Interviewer: The target is a nucleotidyltransferase family protein from Nitrobacteraceae.

Target sequence: MNSADIVDTLRRSEQALRARGVQRAALFGSVARGDDRPGSDIDIMVEIDPEAHITVFDYVGLKEFIAGLFEGPVDVVSRDNLKPHLRPAATADAIYAF

Starting nanobody: QVQLVESGGGLVQAGGSLRLSCAASGSTFIFDLMGWYRQAPGKQRDFLAVILSSGRAYYADSVKGRFTISRDNAKNTAYLQMNSLKVEDTAVYYCAARRTTDDLRDYWGQGTQVTVSS

Folding the sequences together gives this model.
């Protein structure tokens, strides 16, 4: 599964993701850079709309929804939950679907 | 009508353990999400743990390593094992559940008191 297919899947899911409180969604990490190996996670970064007031149950549901869009291991992180020193590298590699 | 009923609360000495149960009744379905929150006097309700029907669990950092969530899908029941209890764990403990991960409706129990004495 290549980065273009992953980004297209996220884009086609935009309405469903926005309904779950997502403002922006991006592929990042090794798959976005093109240096992934067999067994690499698909790393998805989401930005949560602060006005959505989503609960922890909502966020867990969101993680599971995104994982269900793909075959293989998926790691979903919120941009705001990234440690500040890791955030520049993650966003520099990010390919935003929306 | 679907109801969540918590049990297992009570008075316990610091350093002790309690196991809370949350039984779902009146449901024709198994909840995808079952979880625990607590509320101490004068504070907002805090998330503690959630477990999916798959068995995957998520924990608040404040209780990771001391509390363990588990579930029995056949009984539609969730459990919270609380070890190494501290006075700061004193609160009303609430069970919450959600039918499917994409549902917007949450079900809540009435709560069970846990009091940890020094």
């Amino acid at each position: 599964m290549n980065s273009a297919d992953i980004v297209d899947t996220l884009r086609r899911s935009e309405q469903a993701l926005r309904a779950r409180g997502v403002q922006r969604a991006a592929l990042f990490g090794s798959v976005a850079r093109g240096d992934d190996r067999p067994g690499s996670d698909i790393d998805i970064m989401v930005e949560i709309d602060p006005e959505a007031h989503i609960t922890v149950f909502d966020y867990v549901g969101l993680k599971e929804f995104i994982a269900g869009l793909f075959e293989g291991p998926v790691d979903v992180v919120s941009r705001d939950n990234l440690k500040p020193h890791l955030r520049p590298a993650a966003t520099a590699d990010a390919i935003y679907a929306f | 009508q679907v109801q969540l009923v918590e049990s297992g609360g009570g008075l316990v000495q610091a350093g002790g353990s309690l196991r809370l149960s949350c039984a779902a009744s009146g449901s024709t379905f198994i909840f995808d999400l079952m979880g625990w929150y607590r509320q101490a006097p004068g504070k907002q309700r805090d998330f503690l743990a959630v477990i999916l029907s798959s068995g995957r669990a998520y924990y608040a950092d404040s209780v990771k390593g001391r509390f363990t969530i588990s579930r029995d899908n056949a009984k539609n029941t969730a459990y919270l094992q609380m070890n190494s209890l501290k006075v700061e764990d004193t609160a009303v403990y609430y069970c919450a559940a959600r039918r499917t991960t994409d549902d917007l409706r949450d079900y809540w129990g009435q709560g069970t008191q846990v009091t940890v004495s020094s």

Designer: The structures and binding effects are all predictions rather than measurements, so they may be mistaken.

Interviewer: Numbering sequentially along each chain, what does Y58L+R98E do to the binder?

Designer: It is predicted to bind far worse, so the start remains our baseline. There, binder Y58 in CDR2 rests against target V60 and K63 and hydrogen-bonds to E64, while binder R98 in CDR3 lies against target F57 and forms a salt bridge with D58. The mutant cannot be placed reliably, but leucine lacks the hydroxyl, and glutamate probably repels target D58.

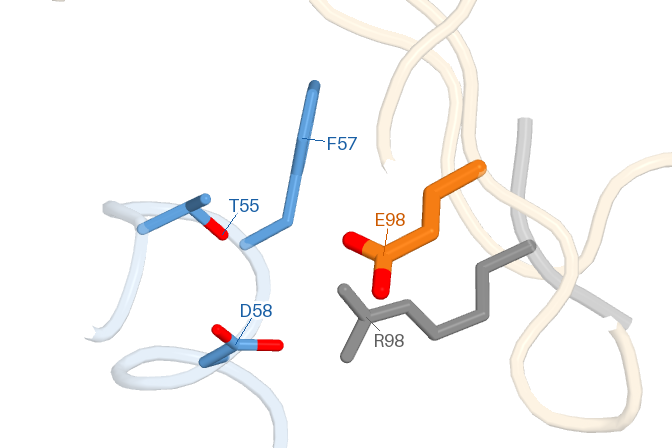
R98E is shown with the old side chain in gray, the new one in orange, and target T55, F57 and D58 in blue. These views use one predicted model apiece and draw its polar contacts as dashes; the discussion ignores those that don't recur across predictions.

Interviewer: What about V50I+A97I?

Designer: The modelled interaction gets much weaker. Binder V50 in CDR2 sits against target F57, which binder A97 only grazes. Both swaps add bulk and may crowd that ring, though the new contacts are uncertain.

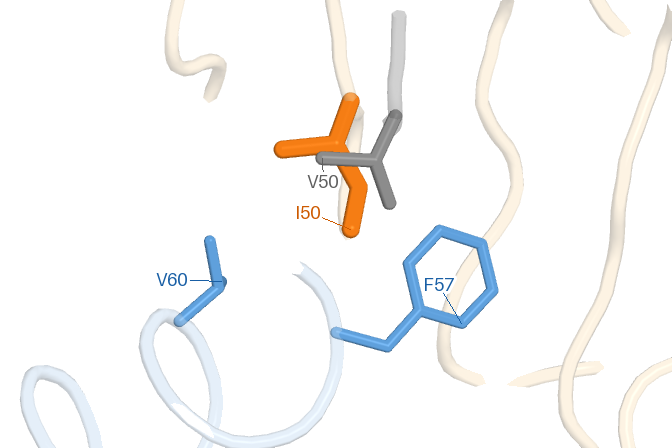
V50I is shown beside target F57 and V60.

Interviewer: And G35D+V50I+A96T?

Designer: That mutant is far inferior by the score. Binder V50 and A96 both contact target F57, with binder G35 in CDR1 just brushing it. No dependable complex emerges, perhaps because burying a charged aspartate beside a phenyl ring is costly.

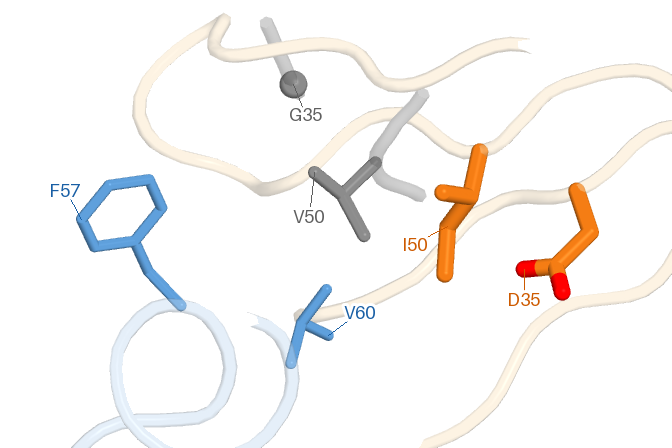
V50I and G35D appear with target F57 and V60.

Interviewer: How does A96L+R105V fare?

Designer: It is predicted to bind better and becomes the baseline. Binder L96 meets target F57 as alanine does, but offers more hydrophobic surface. Position 105 has no consistent target contact before or after, so leucine is the likelier contributor, although the swaps aren't separated. Elsewhere, binder L33 reaches target G61, binder Y37 hydrogen-bonds to target T55, and binder F47 meets target F57, while binder T101 loses target G61.

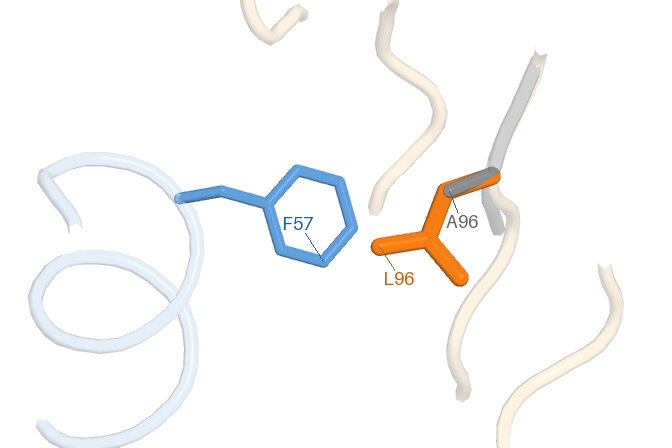
A96L is shown by target F57, with the old binder overlaid on the new pose.

Interviewer: From there, what does L33I+L104I do?

Designer: It is expected to be a much weaker binder. In the baseline, binder L33 in CDR1 covers target F57, V60 and G61, and binder L104 in CDR3 leans on target R20. Isoleucine is similarly greasy but branches nearer the backbone, so the loss of a well-defined complex suggests that shape matters at one or both sites.

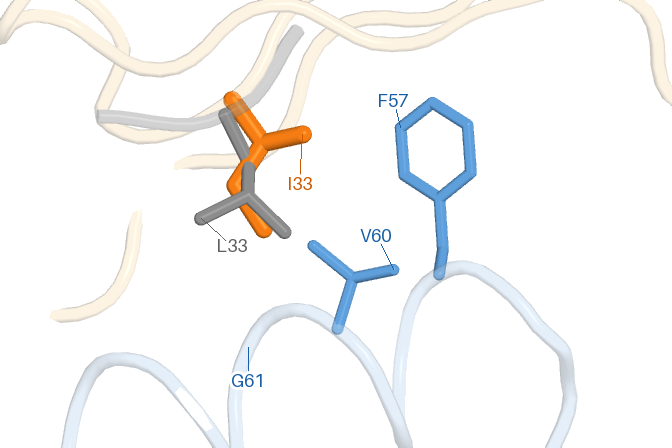
L33I is drawn with target F57, V60 and G61.

Interviewer: What happens with L33W+D103Q+L104D?

Designer: It is predicted to destabilize the complex greatly, leaving the binder's placement unclear. Tryptophan may be too large for the space binder L33 fills against the target helix. Aspartate could attract target R20, but gives up the nonpolar surface binder L104 lays against it. Binder D103 hardly reaches that arginine.

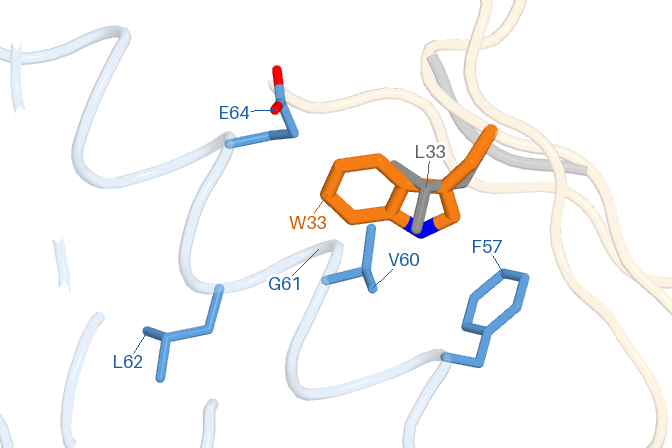
L33W is overlaid on the baseline pose near target F57, V60, G61, L62 and E64.

Interviewer: And G35F+D103E?

Designer: The score ranks it far inferior, and its binding geometry is unresolved. D103E keeps the charge at a marginal contact with target R20. I suspect G35F more, since it puts a whole ring where glycine may be leaving room for target F57.

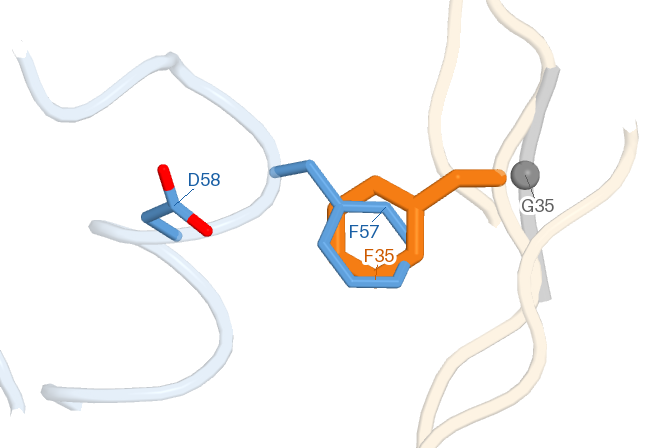
G35F is superimposed on the baseline pose beside target F57 and D58.

Interviewer: What comes of D102S+D103H?

Designer: It is predicted to bind much worse. In this baseline, binder D102 hydrogen-bonds through its backbone to target R20, which binder D103 skims. Those contacts don't readily explain the drop, though removing two negative charges near an arginine could matter.

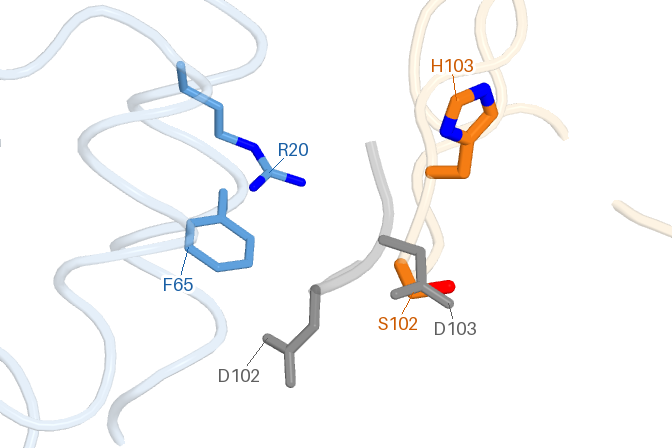
D102S and D103H are shown with target R20 and F65.

Interviewer: How about R98F+L104I?

Designer: The modelled interaction weakens sharply, with no trustworthy arrangement. Phenylalanine might still touch target F57, but cannot replace binder R98's salt bridge to target D58. L104I also reshapes the side chain lying against target R20.

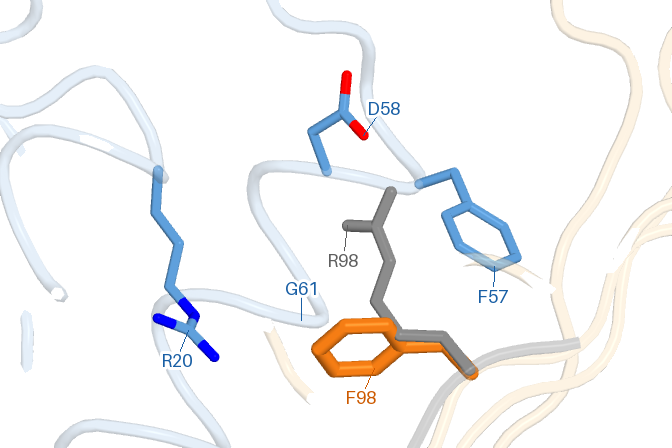
R98F is laid onto the baseline pose among target R20, F57, D58 and G61.

Interviewer: What does L52Y+R98M+D102S give?

Designer: We expect a far weaker binder. Binder L52 in CDR2 fits against target V60 and E64, where tyrosine may be too bulky. Methionine resembles the stem of binder R98 but lacks the charge that pairs with target D58, and D102S removes an acid near target R20. Without a settled structure, these remain inferences.

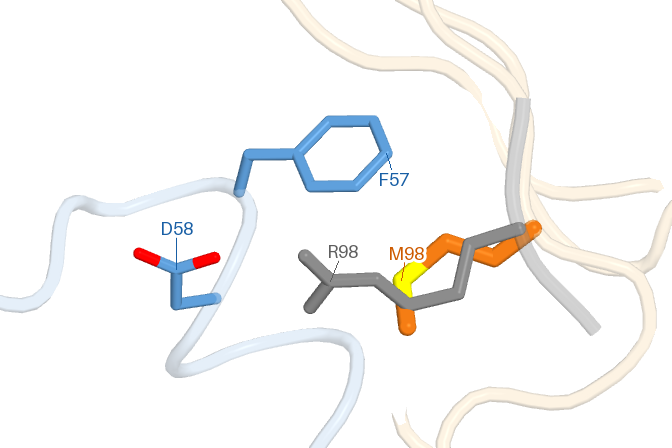
R98M is overlaid on the baseline pose with target F57 and D58.

Interviewer: And G35F+Y58E+R98F?

Designer: It is far inferior by the score and has no clear binding mode. Two new rings may compete for space around target F57, and the charge partner of target D58 is gone. Y58E also puts an acid where the binder's tyrosine covers hydrophobic target V60.

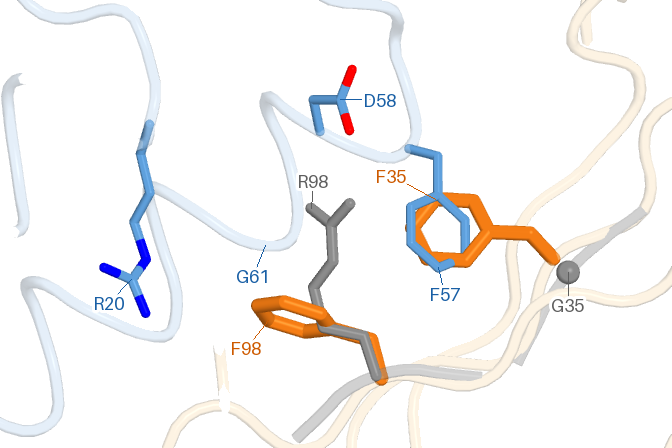
R98F and G35F are placed on the baseline pose near target R20, F57, D58 and G61.

Interviewer: What is the effect of L33E+V50A?

Designer: It is predicted to destabilize the complex severely. Binder L33 and V50 both help enclose target F57. The new contacts can't be assigned, but charging one side chain and shortening the other plausibly spoils that nonpolar enclosure.

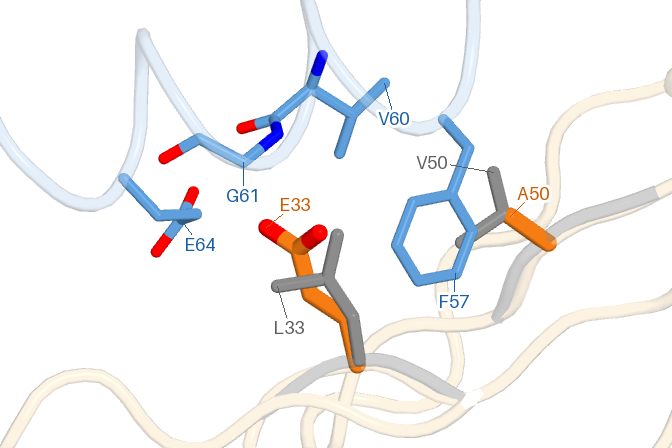
L33E and V50A are superimposed on the baseline pose with target F57, V60, G61 and E64.

Interviewer: How does R99Y+T100N+D102P fare?

Designer: It is predicted to bind far better, and all three CDR3 swaps enter the baseline. Binder T100 rests against target E64. Its replacement, N100, instead hydrogen-bonds to target R20 through both backbone and side chain, and sits against target G61 while hydrogen-bonding to that residue's backbone. Asparagine's amide can both donate and accept hydrogen bonds, which seems to suit this spot.

Binder P102 keeps the backbone bond to target R20, adds contact with target F65, and may stiffen the loop. Neither residue at binder position 99 makes a lasting target contact. The gain belongs to the combination.

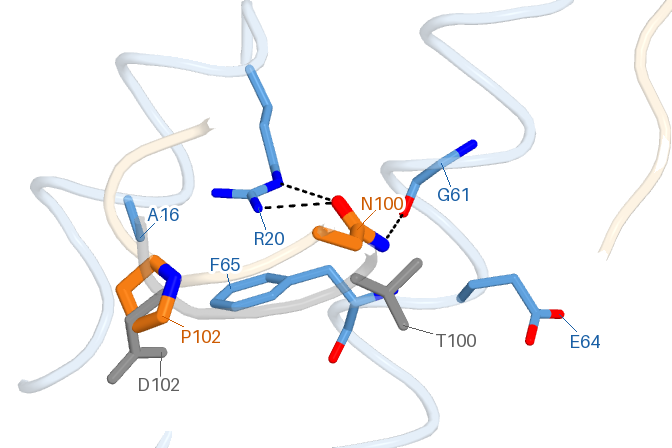
T100N and D102P appear with target A16, R20, G61, E64 and F65.

Interviewer: What about L52Y+L104I?

Designer: The modelled interaction becomes much weaker, and the binder's position is uncertain. The swaps alter the leucines that meet target V60 and E64 on one side and R20 on the other. A poorer shape match is plausible, but neither swap is seen alone.

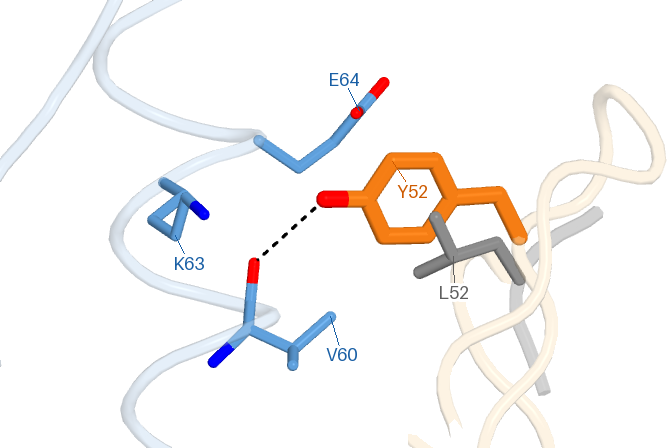
L52Y is shown beside target V60, K63 and E64.

Interviewer: And G35Y+L96V+R98K?

Designer: That is expected to be a much weaker binder, with no convincing fit. All three positions border target F57: tyrosine may crowd it, and valine has less reach than leucine. Lysine keeps a positive charge for target D58 but lacks arginine's flat, multipronged head.

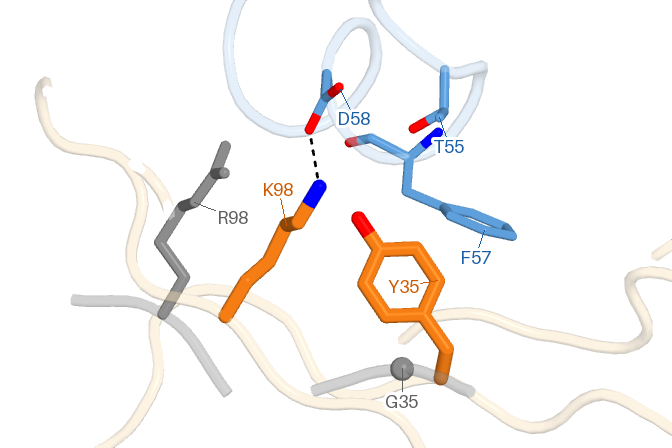
R98K and G35Y are drawn with target T55, F57 and D58.

Interviewer: What does I30T+S54D do?

Designer: It is predicted to stabilize the complex and becomes the baseline. Neither binder position, 30 in CDR1 or 54 in CDR2, consistently touches the target before or after, so direct contacts don't explain this. Binder R56 does regain a salt bridge to target E64 that is present in the starting design, possibly an indirect effect.

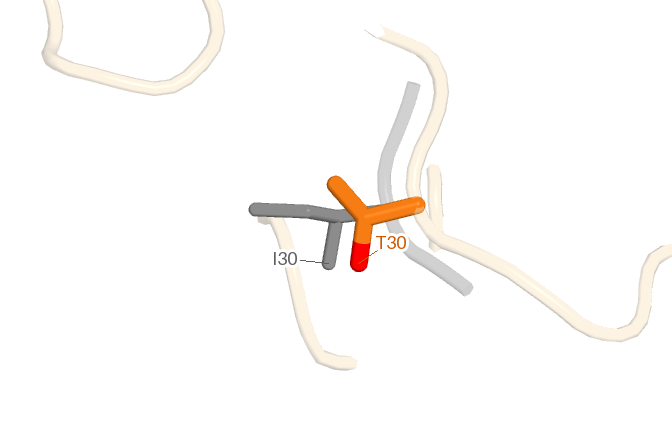
I30T is shown with no target residue close enough to draw.

Interviewer: What happens with R98Q+T101G+P102D?

Designer: It is predicted to bind far worse, and its contacts can't be resolved. Neutral glutamine cannot make binder R98's salt bridge to target D58. Binder T101 and P102 both hold target R20 through backbone hydrogen bonds, and adding glycine while removing proline may loosen that stretch.

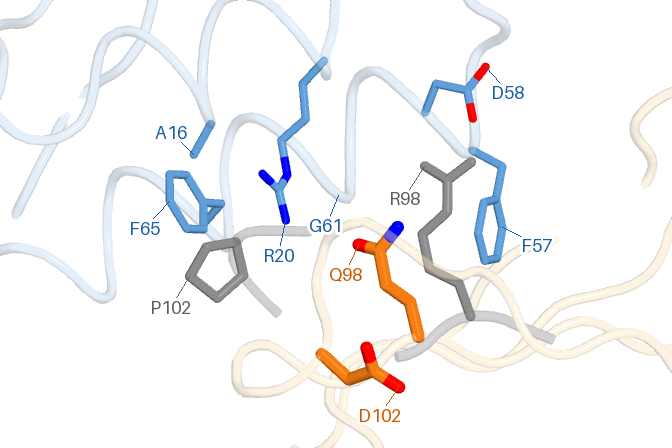
R98Q and P102D appear with target A16, R20, F57, D58, G61 and F65.

Interviewer: Which design is best overall?

Designer: The one carrying I30T+S54D+A96L+R99Y+T100N+D102P+R105V. It is predicted to bind far better than the start, with a confidently modelled interface.

Final sequence: QVQLVESGGGLVQAGGSLRLSCAASGSTFTFDLMGWYRQAPGKQRDFLAVILSDGRAYYADSVKGRFTISRDNAKNTAYLQMNSLKVEDTAVYYCLARYNTPDLVDYWGQGTQVTVSS

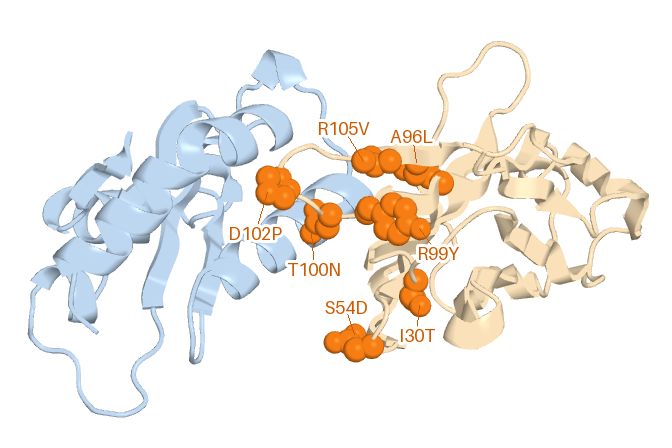
The whole final complex shows the target in pale blue, the binder in pale orange, and side chains that differ from the start as orange spheres.

Interviewer: So what does this target want from a binder?

Designer: The predictions favor a close, largely hydrophobic enclosure for target F57, built from binder L33, Y37, F47, V50, L96 and R98, with glycine kept at 35. Binder L33, V50, L52 and Y58 cover target V60, while framework Y37 hydrogen-bonds to target T55.

Around that core, they favor binder arginines at 98 and 56 to pair with target D58 and E64. In CDR3, they favor an asparagine at 100 linking target R20 and G61, with the backbone of binder T101 and P102 and the side chain of L104 also holding that arginine.

They disfavor mutants that put bulk or charge at binder 33 or 35, resize V50, or replace L52, Y58, R98 or L104. Every mutant combines swaps, so the evidence is firmer for these patterns than for any single residue.